The target is an iron chaperone from an unclassified Butyrivibrio.

Target sequence: MLNIERCPRNAYREGKCMTITDFINLQSDPKIKEILNDVYKTIREAIPDAEECISWNMPTFRKGKNIIHFAPAKKHLGIYPGPDAIEAFAGRLTDFNTSKGAIQFPYNKEIPYELIAEIAKWSYEQNAVE

Starting antibody Fv, numbered sequentially along each chain: VH: EVQLVESGGGLVKPGGSLKLSCTASGFTFSDYGMSWVRQTPEKRLEWVAFITSSGSDTYYPDTVKGRFTISRDNAENTLYLQMSSLKSEDTAIYYCARDHFDIMDYWGLGTTLTVSS VL: DIQMTQSPSSLSASLGGRVTITCKASQDIENYLAWYQHKPGKGPRLLIHYANMLAPGIPSRFSGSGSGRDYSFSISNLEPEDVATYYCLQGYEDWSFGAGTKLELK

Here is the predicted structure of the unmutated complex.
Amino acid sequence: MLNIERCPRNAYREGKCMTITDFINLQSDPKIKEILNDVYKTIREAIPDAEECISWNMPTFRKGKNIIHFAPAKKHLGIYPGPDAIEAFAGRLTDFNTSKGAIQFPYNKEIPYELIAEIAKWSYEQNAVE
Amino acid sequence: EVQLVESGGGLVKPGGSLKLSCTASGFTFSDYGMSWVRQTPEKRLEWVAFITSSGSDTYYPDTVKGRFTISRDNAENTLYLQMSSLKSEDTAIYYCARDHFDIMDYWGLGTTLTVSS
Amino acid sequence: DIQMTQSPSSLSASLGGRVTITCKASQDIENYLAWYQHKPGKGPRLLIHYANMLAPGIPSRFSGSGSGRDYSFSISNLEPEDVATYYCLQGYEDWSFGAGTKLELK
């Protein structure tokens, strides 16, 4: 049970909580910032009812529980939709390095934003709790 | 610098009560959830309580539920653990820990509770 | 309750060497696993979170891997300051720790 209320509601004004936008703006590499902003917009639009937070030190979308994380690594974008999503999308992930709960999208290749959106939407539909 | 300082430990007889405190500095205390974790004489670590940043929700494992109460005073930057109906099994070093993004990232030095007759 | 089986309980290794510690969970914990270093008289220190992500300020000679129920932690290029007890922690449900591994230098 991950009960994760971390901030007073509406407490972002004083810098008491880090937003996904705050996290992205701390990145020093402009190319990584741009990719993270594009991923953020992509997932936001795919699951508009999900709440945003930072959880396990990663930008996170949640509804009752964590739905999907994303985070930069040195050479790739990490997407963490959980193992059920990786299994469900296995046939469409054959060109990427995956683990049981993670997908690696190298920065030196085109990022498949539409696929990321589909994965996020699928994970939301399977896991969201009111 | 983040600092967490526990106090209030001591020697208590079985069935007794004790209240631990943890004073926080170096960060905005009201922005963070907090936990109590104990280390037994066998060197095992056990989580014993969690409280949200606002104090609105509290959580406990079954081993202490009903006997321990976590609370906080955000104006005084202080976390508390009220313990009652103490058992010899509660003998431990008690740490407070800051929860940052579901990760306990900073811990205090601990305060020792001994429960014996 | 999620049980974490950590092994070995103790080990000795030489300076400059490499050690590996494992934790097995009683169920899938979806990489919600952290590794801590604990030295006497101090609080535990976070090394790794989310199975393989280094905490801020932690040297890259510390590493983590694994998924599902099976997780590993390694220290390469051992230094004297690495003498400590190491614990895994699952954060999937109600936080529970492995029993710990005491590391000593030969």

All structures and binding changes here are computed predictions, not measurements.

## Candidate 1: VH Ile103

What does leucine in place of VH Ile103 do to binding? Predicted binding improves, so this becomes the running best.

Both side chains rest against target Trp56 from CDR-H3. The pose shifts, and neighbouring VH Asp102 gives up its Trp56 contact while gaining a salt bridge to target Arg62. That new charge pair may explain the gain.

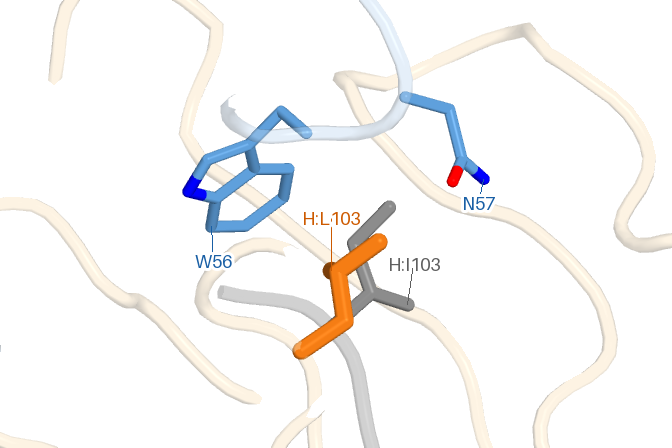
Leucine in place of VH Ile103 near Trp56 and Asn57, with the old side chain gray, the new one orange and target residues blue. Only one of the repeated predictions is pictured each time, with dashes for its possible hydrogen bonds; the description keeps to bonds found in a majority of the models.

## Candidate 2: VH Thr52

Does arginine in place of VH Thr52 weaken or strengthen binding? Neither: predicted binding is about steady, and threonine stays.

This CDR-H2 threonine has no lasting contact with the target. In a shifted pose, the longer arginine only grazes target Ile4 and Glu5, apparently too lightly to matter.

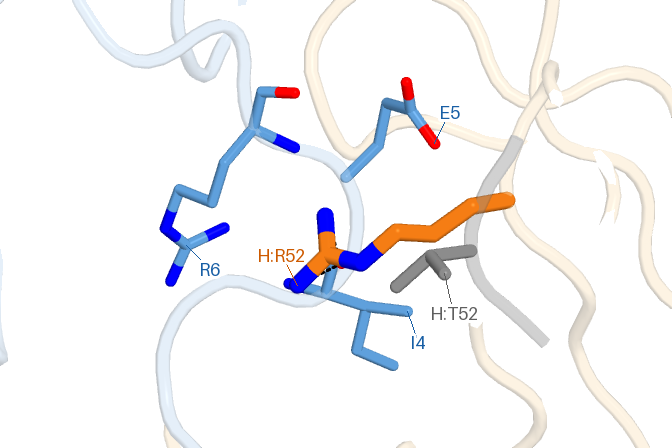
Arginine in place of VH Thr52, with target Ile4, Glu5 and Arg6.

## Candidate 3: VL Tyr32

Does lysine in place of VL Tyr32 make the association less stable? Yes, it is predicted to be far less stable.

This CDR-L1 tyrosine lies against target Trp56 and His69 and hydrogen-bonds to Asn66 and His69. With lysine, the complex cannot be placed reliably. A flexible, charged chain probably substitutes poorly for a rigid ring tipped with a hydroxyl.

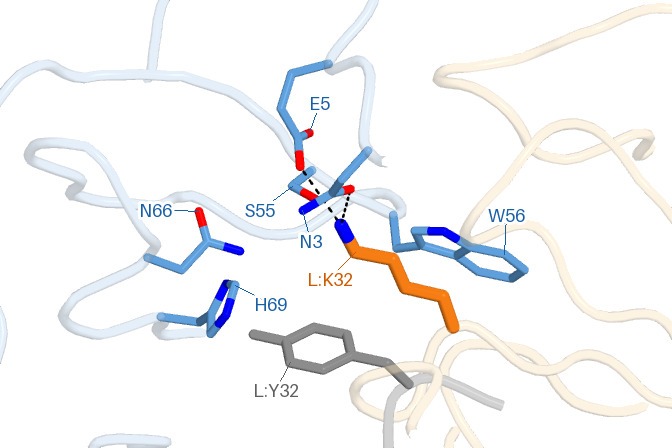
Lysine in place of VL Tyr32, with target residues including Trp56, Asn66 and His69.

## Candidate 4: VL Tyr50

Is binding enhanced by isoleucine in place of VL Tyr50? No, predicted binding is greatly diminished.

In CDR-L2, the tyrosine meets target Trp56, Met58 and Tyr80, a patch of aromatic and sulfur-bearing side chains. Isoleucine yields no trustworthy pose. It is hydrophobic, but its short, branched shape may not cover the patch as a flat ring does.

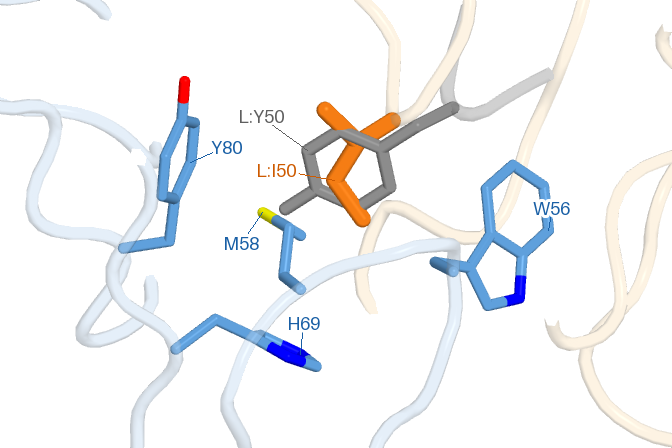
Isoleucine in place of VL Tyr50, with target Trp56, Met58, His69 and Tyr80.

## Candidate 5: VL Tyr32

With tryptophan in place of VL Tyr32, does binding match, exceed or fall short of the running best? It falls far short in the prediction.

No dependable pose emerges. Tryptophan keeps an aromatic face, but it is bulkier and has no hydroxyl, so it probably cannot reproduce tyrosine's hydrogen bonds to target Asn66 and His69.

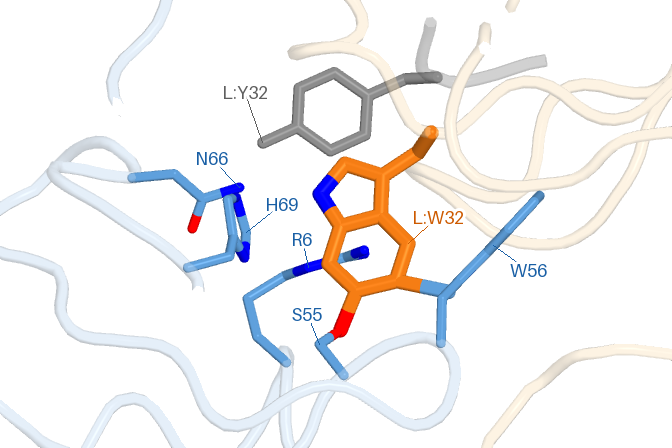
Tryptophan in place of VL Tyr32, with target residues including Trp56, Asn66 and His69.

## Candidate 6: VL Tyr50

If the binder carried phenylalanine in place of VL Tyr50, would binding get stronger? Yes, it is predicted to, and this mutation joins the running best.

The pose shifts, but the ring still meets target Trp56, Met58 and Tyr80. Tyrosine's hydroxyl shows no hydrogen bond here, so removing it may spare the cost of burying an unpaired polar group.

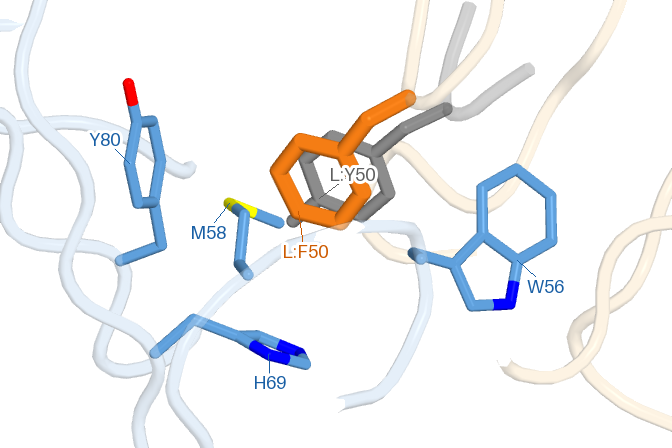
Phenylalanine in place of VL Tyr50, with target Trp56, Met58, His69 and Tyr80.

## Candidate 7: VL Phe50

How does leucine in place of VL Phe50 affect binding? Predicted binding is sharply reduced, so phenylalanine stays.

Where the ring sits against target Trp56, Met58 and Tyr80, leucine gives no reliable arrangement. With isoleucine faring as badly, the patch appears to need an aromatic ring rather than hydrophobicity alone.

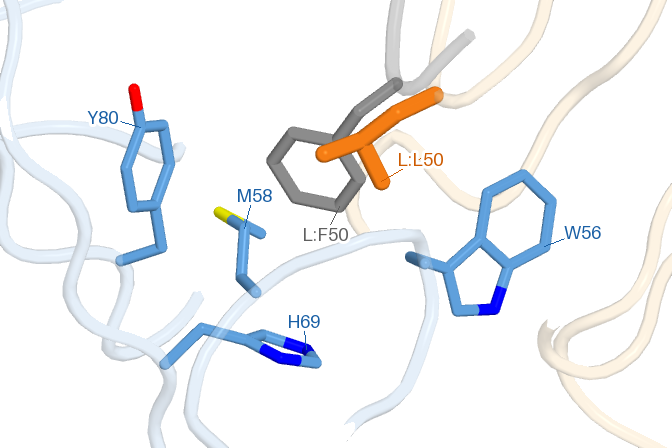
Leucine in place of VL Phe50, with target Trp56, Met58, His69 and Tyr80.

## Candidate 8: VL Tyr32

Does glycine in place of VL Tyr32 weaken or strengthen binding? It greatly weakens predicted binding.

Tyrosine touches target Trp56, Asn66 and His69 and hydrogen-bonds to the latter two. Glycine, with no side chain, merely brushes Trp56, and the antibody adopts a different pose. This suggests that the tyrosine helps set the binding orientation.

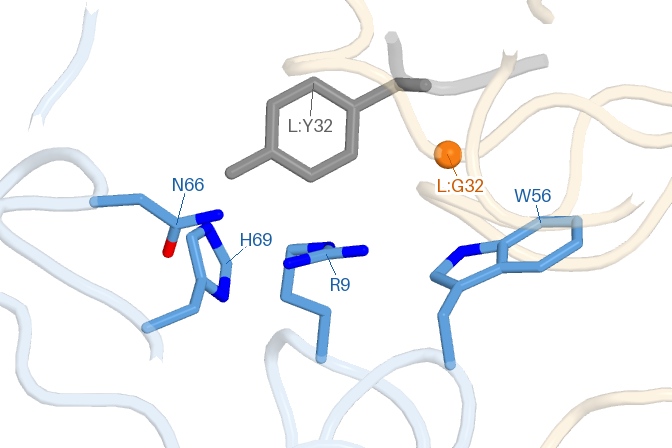
Glycine in place of VL Tyr32, with target Arg9, Trp56, Asn66 and His69.

## Candidate 9: VH Tyr59

Does arginine in place of VH Tyr59 make the association less stable? No, the modelled association becomes more stable, and arginine is carried forward.

The CDR-H2 tyrosine leans on target Pro8, whereas arginine, in a shifted pose, only skims target Met1. These contacts do not explain the improvement.

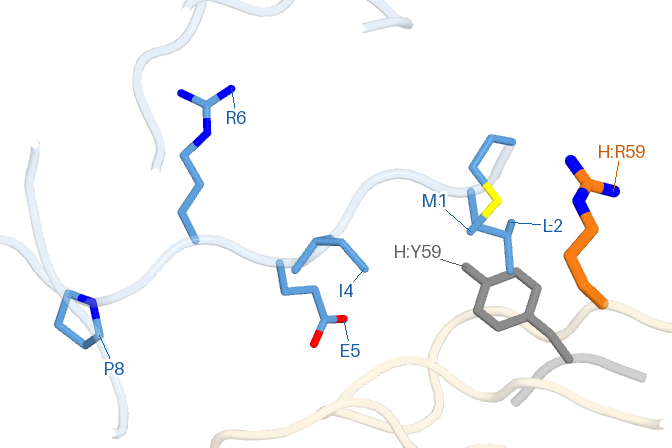
Arginine in place of VH Tyr59, with target residues including Met1 and Pro8.

## Candidate 10: VH His100

Is binding enhanced by asparagine in place of VH His100? No, predicted binding drops steeply.

This CDR-H3 histidine hydrogen-bonds to the backbone of target Gly15 and Lys16. Asparagine holds no lasting contact, and the pose shifts. Although it can also form hydrogen bonds, it may lack the reach or geometry to engage this stretch of backbone.

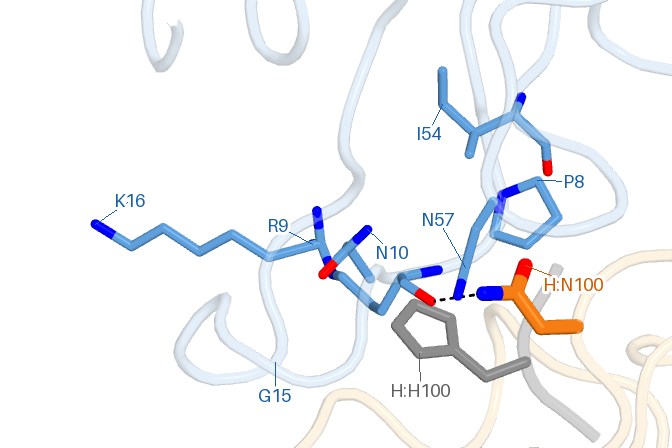
Asparagine in place of VH His100, with target residues including Gly15 and Lys16.

## Candidate 11: VL Tyr32

Does glutamate in place of VL Tyr32 match, exceed or fall short of the running best? Its predicted binding falls far short.

The pose cannot be assigned with confidence. Glutamate can accept hydrogen bonds, but it offers no ring to lay against target Trp56 and His69. Given the lysine result, neither charge seems able to stand in for tyrosine.

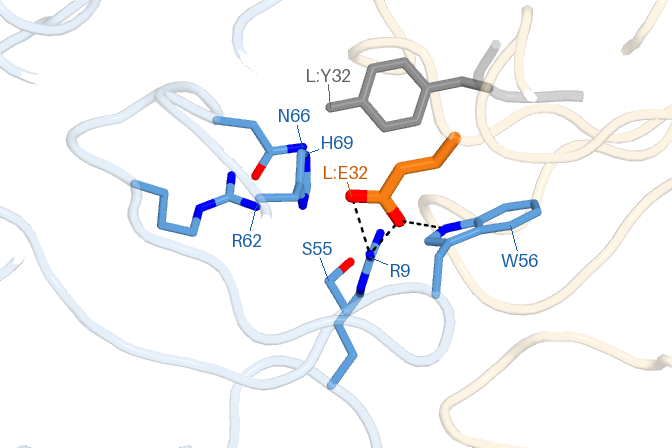
Glutamate in place of VL Tyr32, with target residues including Trp56, Asn66 and His69.

## Candidate 12: VL Tyr32

Would phenylalanine in place of VL Tyr32 make binding stronger? No, it is predicted to become much weaker.

Only the hydroxyl is removed, yet no convincing pose remains. That points to the hydrogen bonds with target Asn66 and His69 as central. The same mutation helps at VL position 50, where the hydroxyl has no such partners.

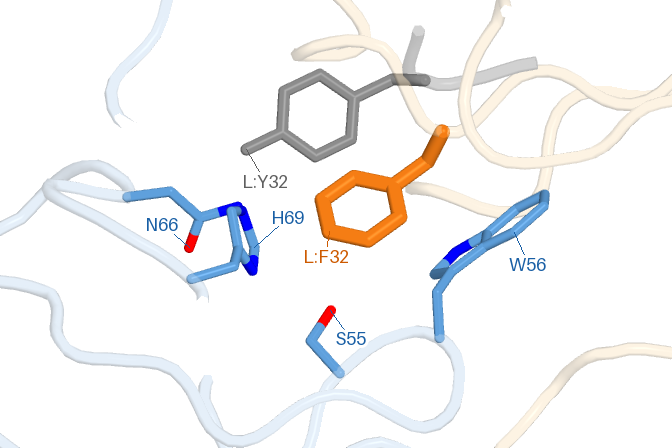
Phenylalanine in place of VL Tyr32, with target Ser55, Trp56, Asn66 and His69.

## Candidate 13: VL His49

What does isoleucine in place of VL His49 mean for binding? Predicted binding is essentially unaltered, and the running best keeps histidine.

This framework histidine touches target Trp56 and Asn57, hydrogen-bonding to the backbone of Trp56 and to Asn57. In a shifted pose, isoleucine keeps only the packing against Trp56. The hydrogen bonds may add little, or hydrophobic contact may offset their loss.

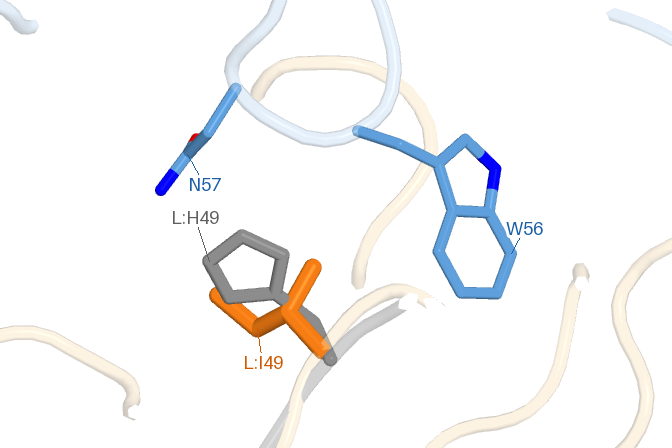
Isoleucine in place of VL His49, with target Trp56 and Asn57.

## Candidate 14: VL Asp94

Does valine in place of VL Asp94 weaken or strengthen binding? It strengthens predicted binding and enters the running best.

The CDR-L3 aspartate has no persistent target contact, while valine lightly touches target Leu2 as the pose shifts. Swapping a charge for a nonpolar group may suit that neighbour, though so faint a contact is only a tentative explanation.

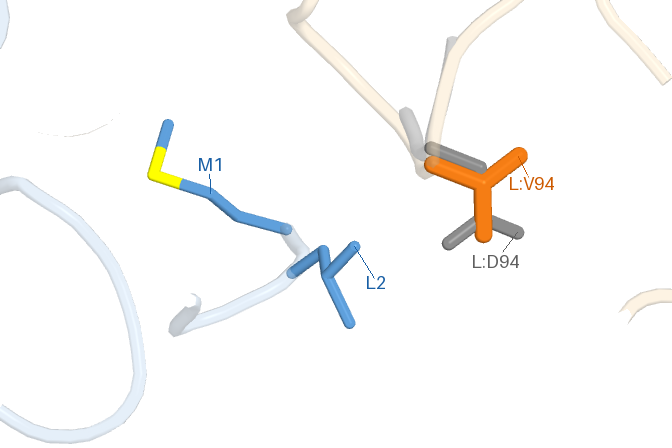
Valine in place of VL Asp94, with target Met1 and Leu2.

## Candidate 15: VL Leu33

Does tyrosine in place of VL Leu33 make the association less stable? Yes, it is predicted to be less stable, so leucine stays.

Either residue makes only glancing contact with target Trp56, but with tyrosine, adjacent VL Ala34 loses its packing against that ring. The larger side chain may nudge CDR-L1 out of position.

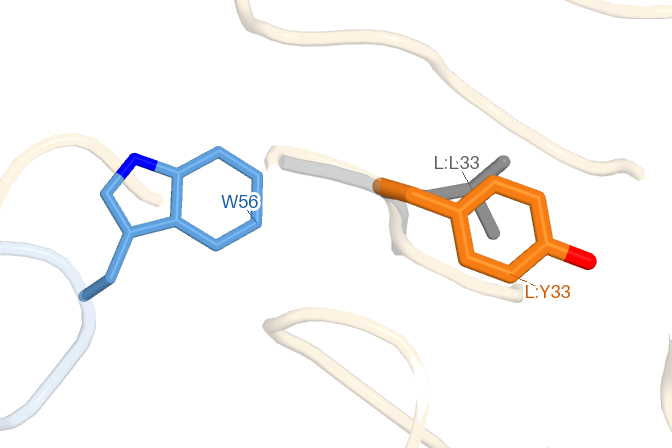
Tyrosine in place of VL Leu33, with target Trp56.

## Candidate 16: VL Gly91

Is binding enhanced by leucine in place of VL Gly91? No, computed binding is severely diminished.

This CDR-L3 glycine just brushes target Trp56, and leucine leaves no credible pose. A side chain here may crowd the tryptophan, or the loop may need a backbone shape that favors glycine.

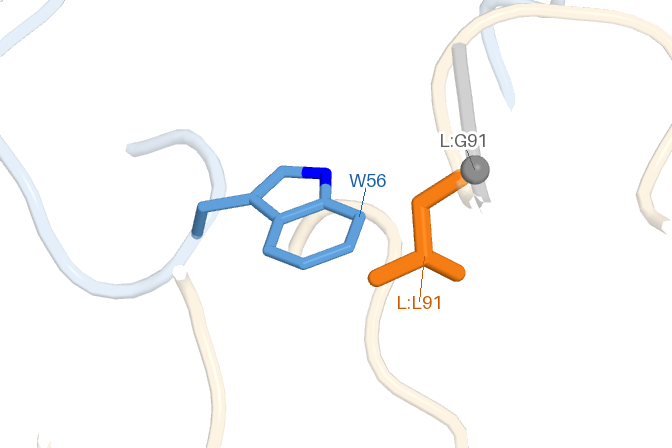
Leucine in place of VL Gly91, laid onto the earlier design's pose, with target Trp56.

## Candidate 17: VL Tyr32

In the current design, does tryptophan in place of VL Tyr32 match, exceed or fall short of the running best? Predicted binding again falls far short.

Tyrosine now touches target Met1 as well as Trp56 and His69, and still hydrogen-bonds to Asn66 and His69. Tryptophan once more gives no reliable pose, so the intervening mutations do not seem to relax the need for tyrosine.

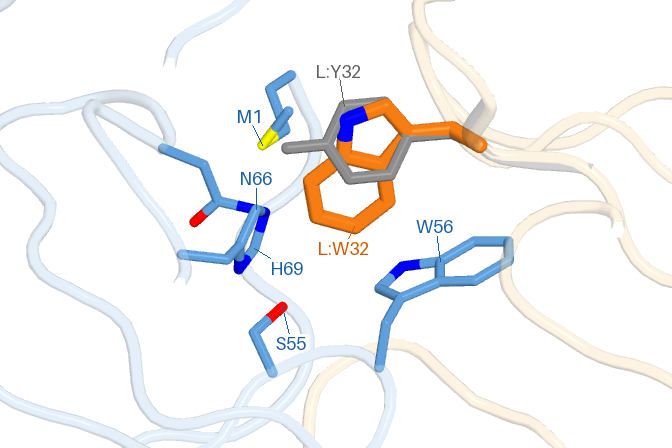
Tryptophan in place of VL Tyr32, laid onto the earlier design's pose, with target residues including Met1, Trp56, Asn66 and His69.

## The overall best

The best design carries VH Leu103, VH Arg59, VL Phe50 and VL Val94. It is predicted to bind far better than the starting antibody, with moderate confidence in the modelled interface.

Final sequence: VH: EVQLVESGGGLVKPGGSLKLSCTASGFTFSDYGMSWVRQTPEKRLEWVAFITSSGSDTRYPDTVKGRFTISRDNAENTLYLQMSSLKSEDTAIYYCARDHFDLMDYWGLGTTLTVSS VL: DIQMTQSPSSLSASLGGRVTITCKASQDIENYLAWYQHKPGKGPRLLIHFANMLAPGIPSRFSGSGSGRDYSFSISNLEPEDVATYYCLQGYEVWSFGAGTKLELK

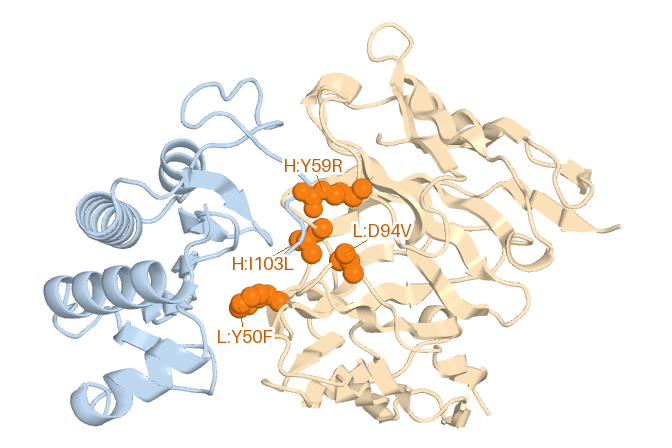
The whole final complex, with the target pale blue, the binder pale orange and side chains that differ from the start as orange spheres.

## What this target wants

The predictions favor a binder that surrounds target Trp56. VH Leu103 and VL Tyr32, Ala34, His49 and Phe50 all lie against it. VH Phe101 hydrogen-bonds to it backbone to backbone and touches target Met18, Ile54, Ser55 and Asn57, though no candidate varies this residue.

Two VL rings have distinct needs. Position 32 favors tyrosine, with its hydrogen bonds to target Asn66 and His69, over every replacement tried. Position 50 favors an aromatic ring against target Trp56, Met58 and Tyr80, with phenylalanine ahead of tyrosine.

In CDR-H3, the predictions favor histidine at VH 100, and leucine at VH 103 alongside the salt bridge from VH Asp102 to target Arg62. VH Arg59 and VL Val94 help near the target's N-terminus, for less certain reasons. VH 52 tolerates arginine and VL 49 isoleucine, without gain.

The changes to avoid are replacing VL Tyr32, putting a branched aliphatic residue at VL 50, shortening VH His100 to asparagine, and adding bulk at VL 33 or 91 beside target Trp56.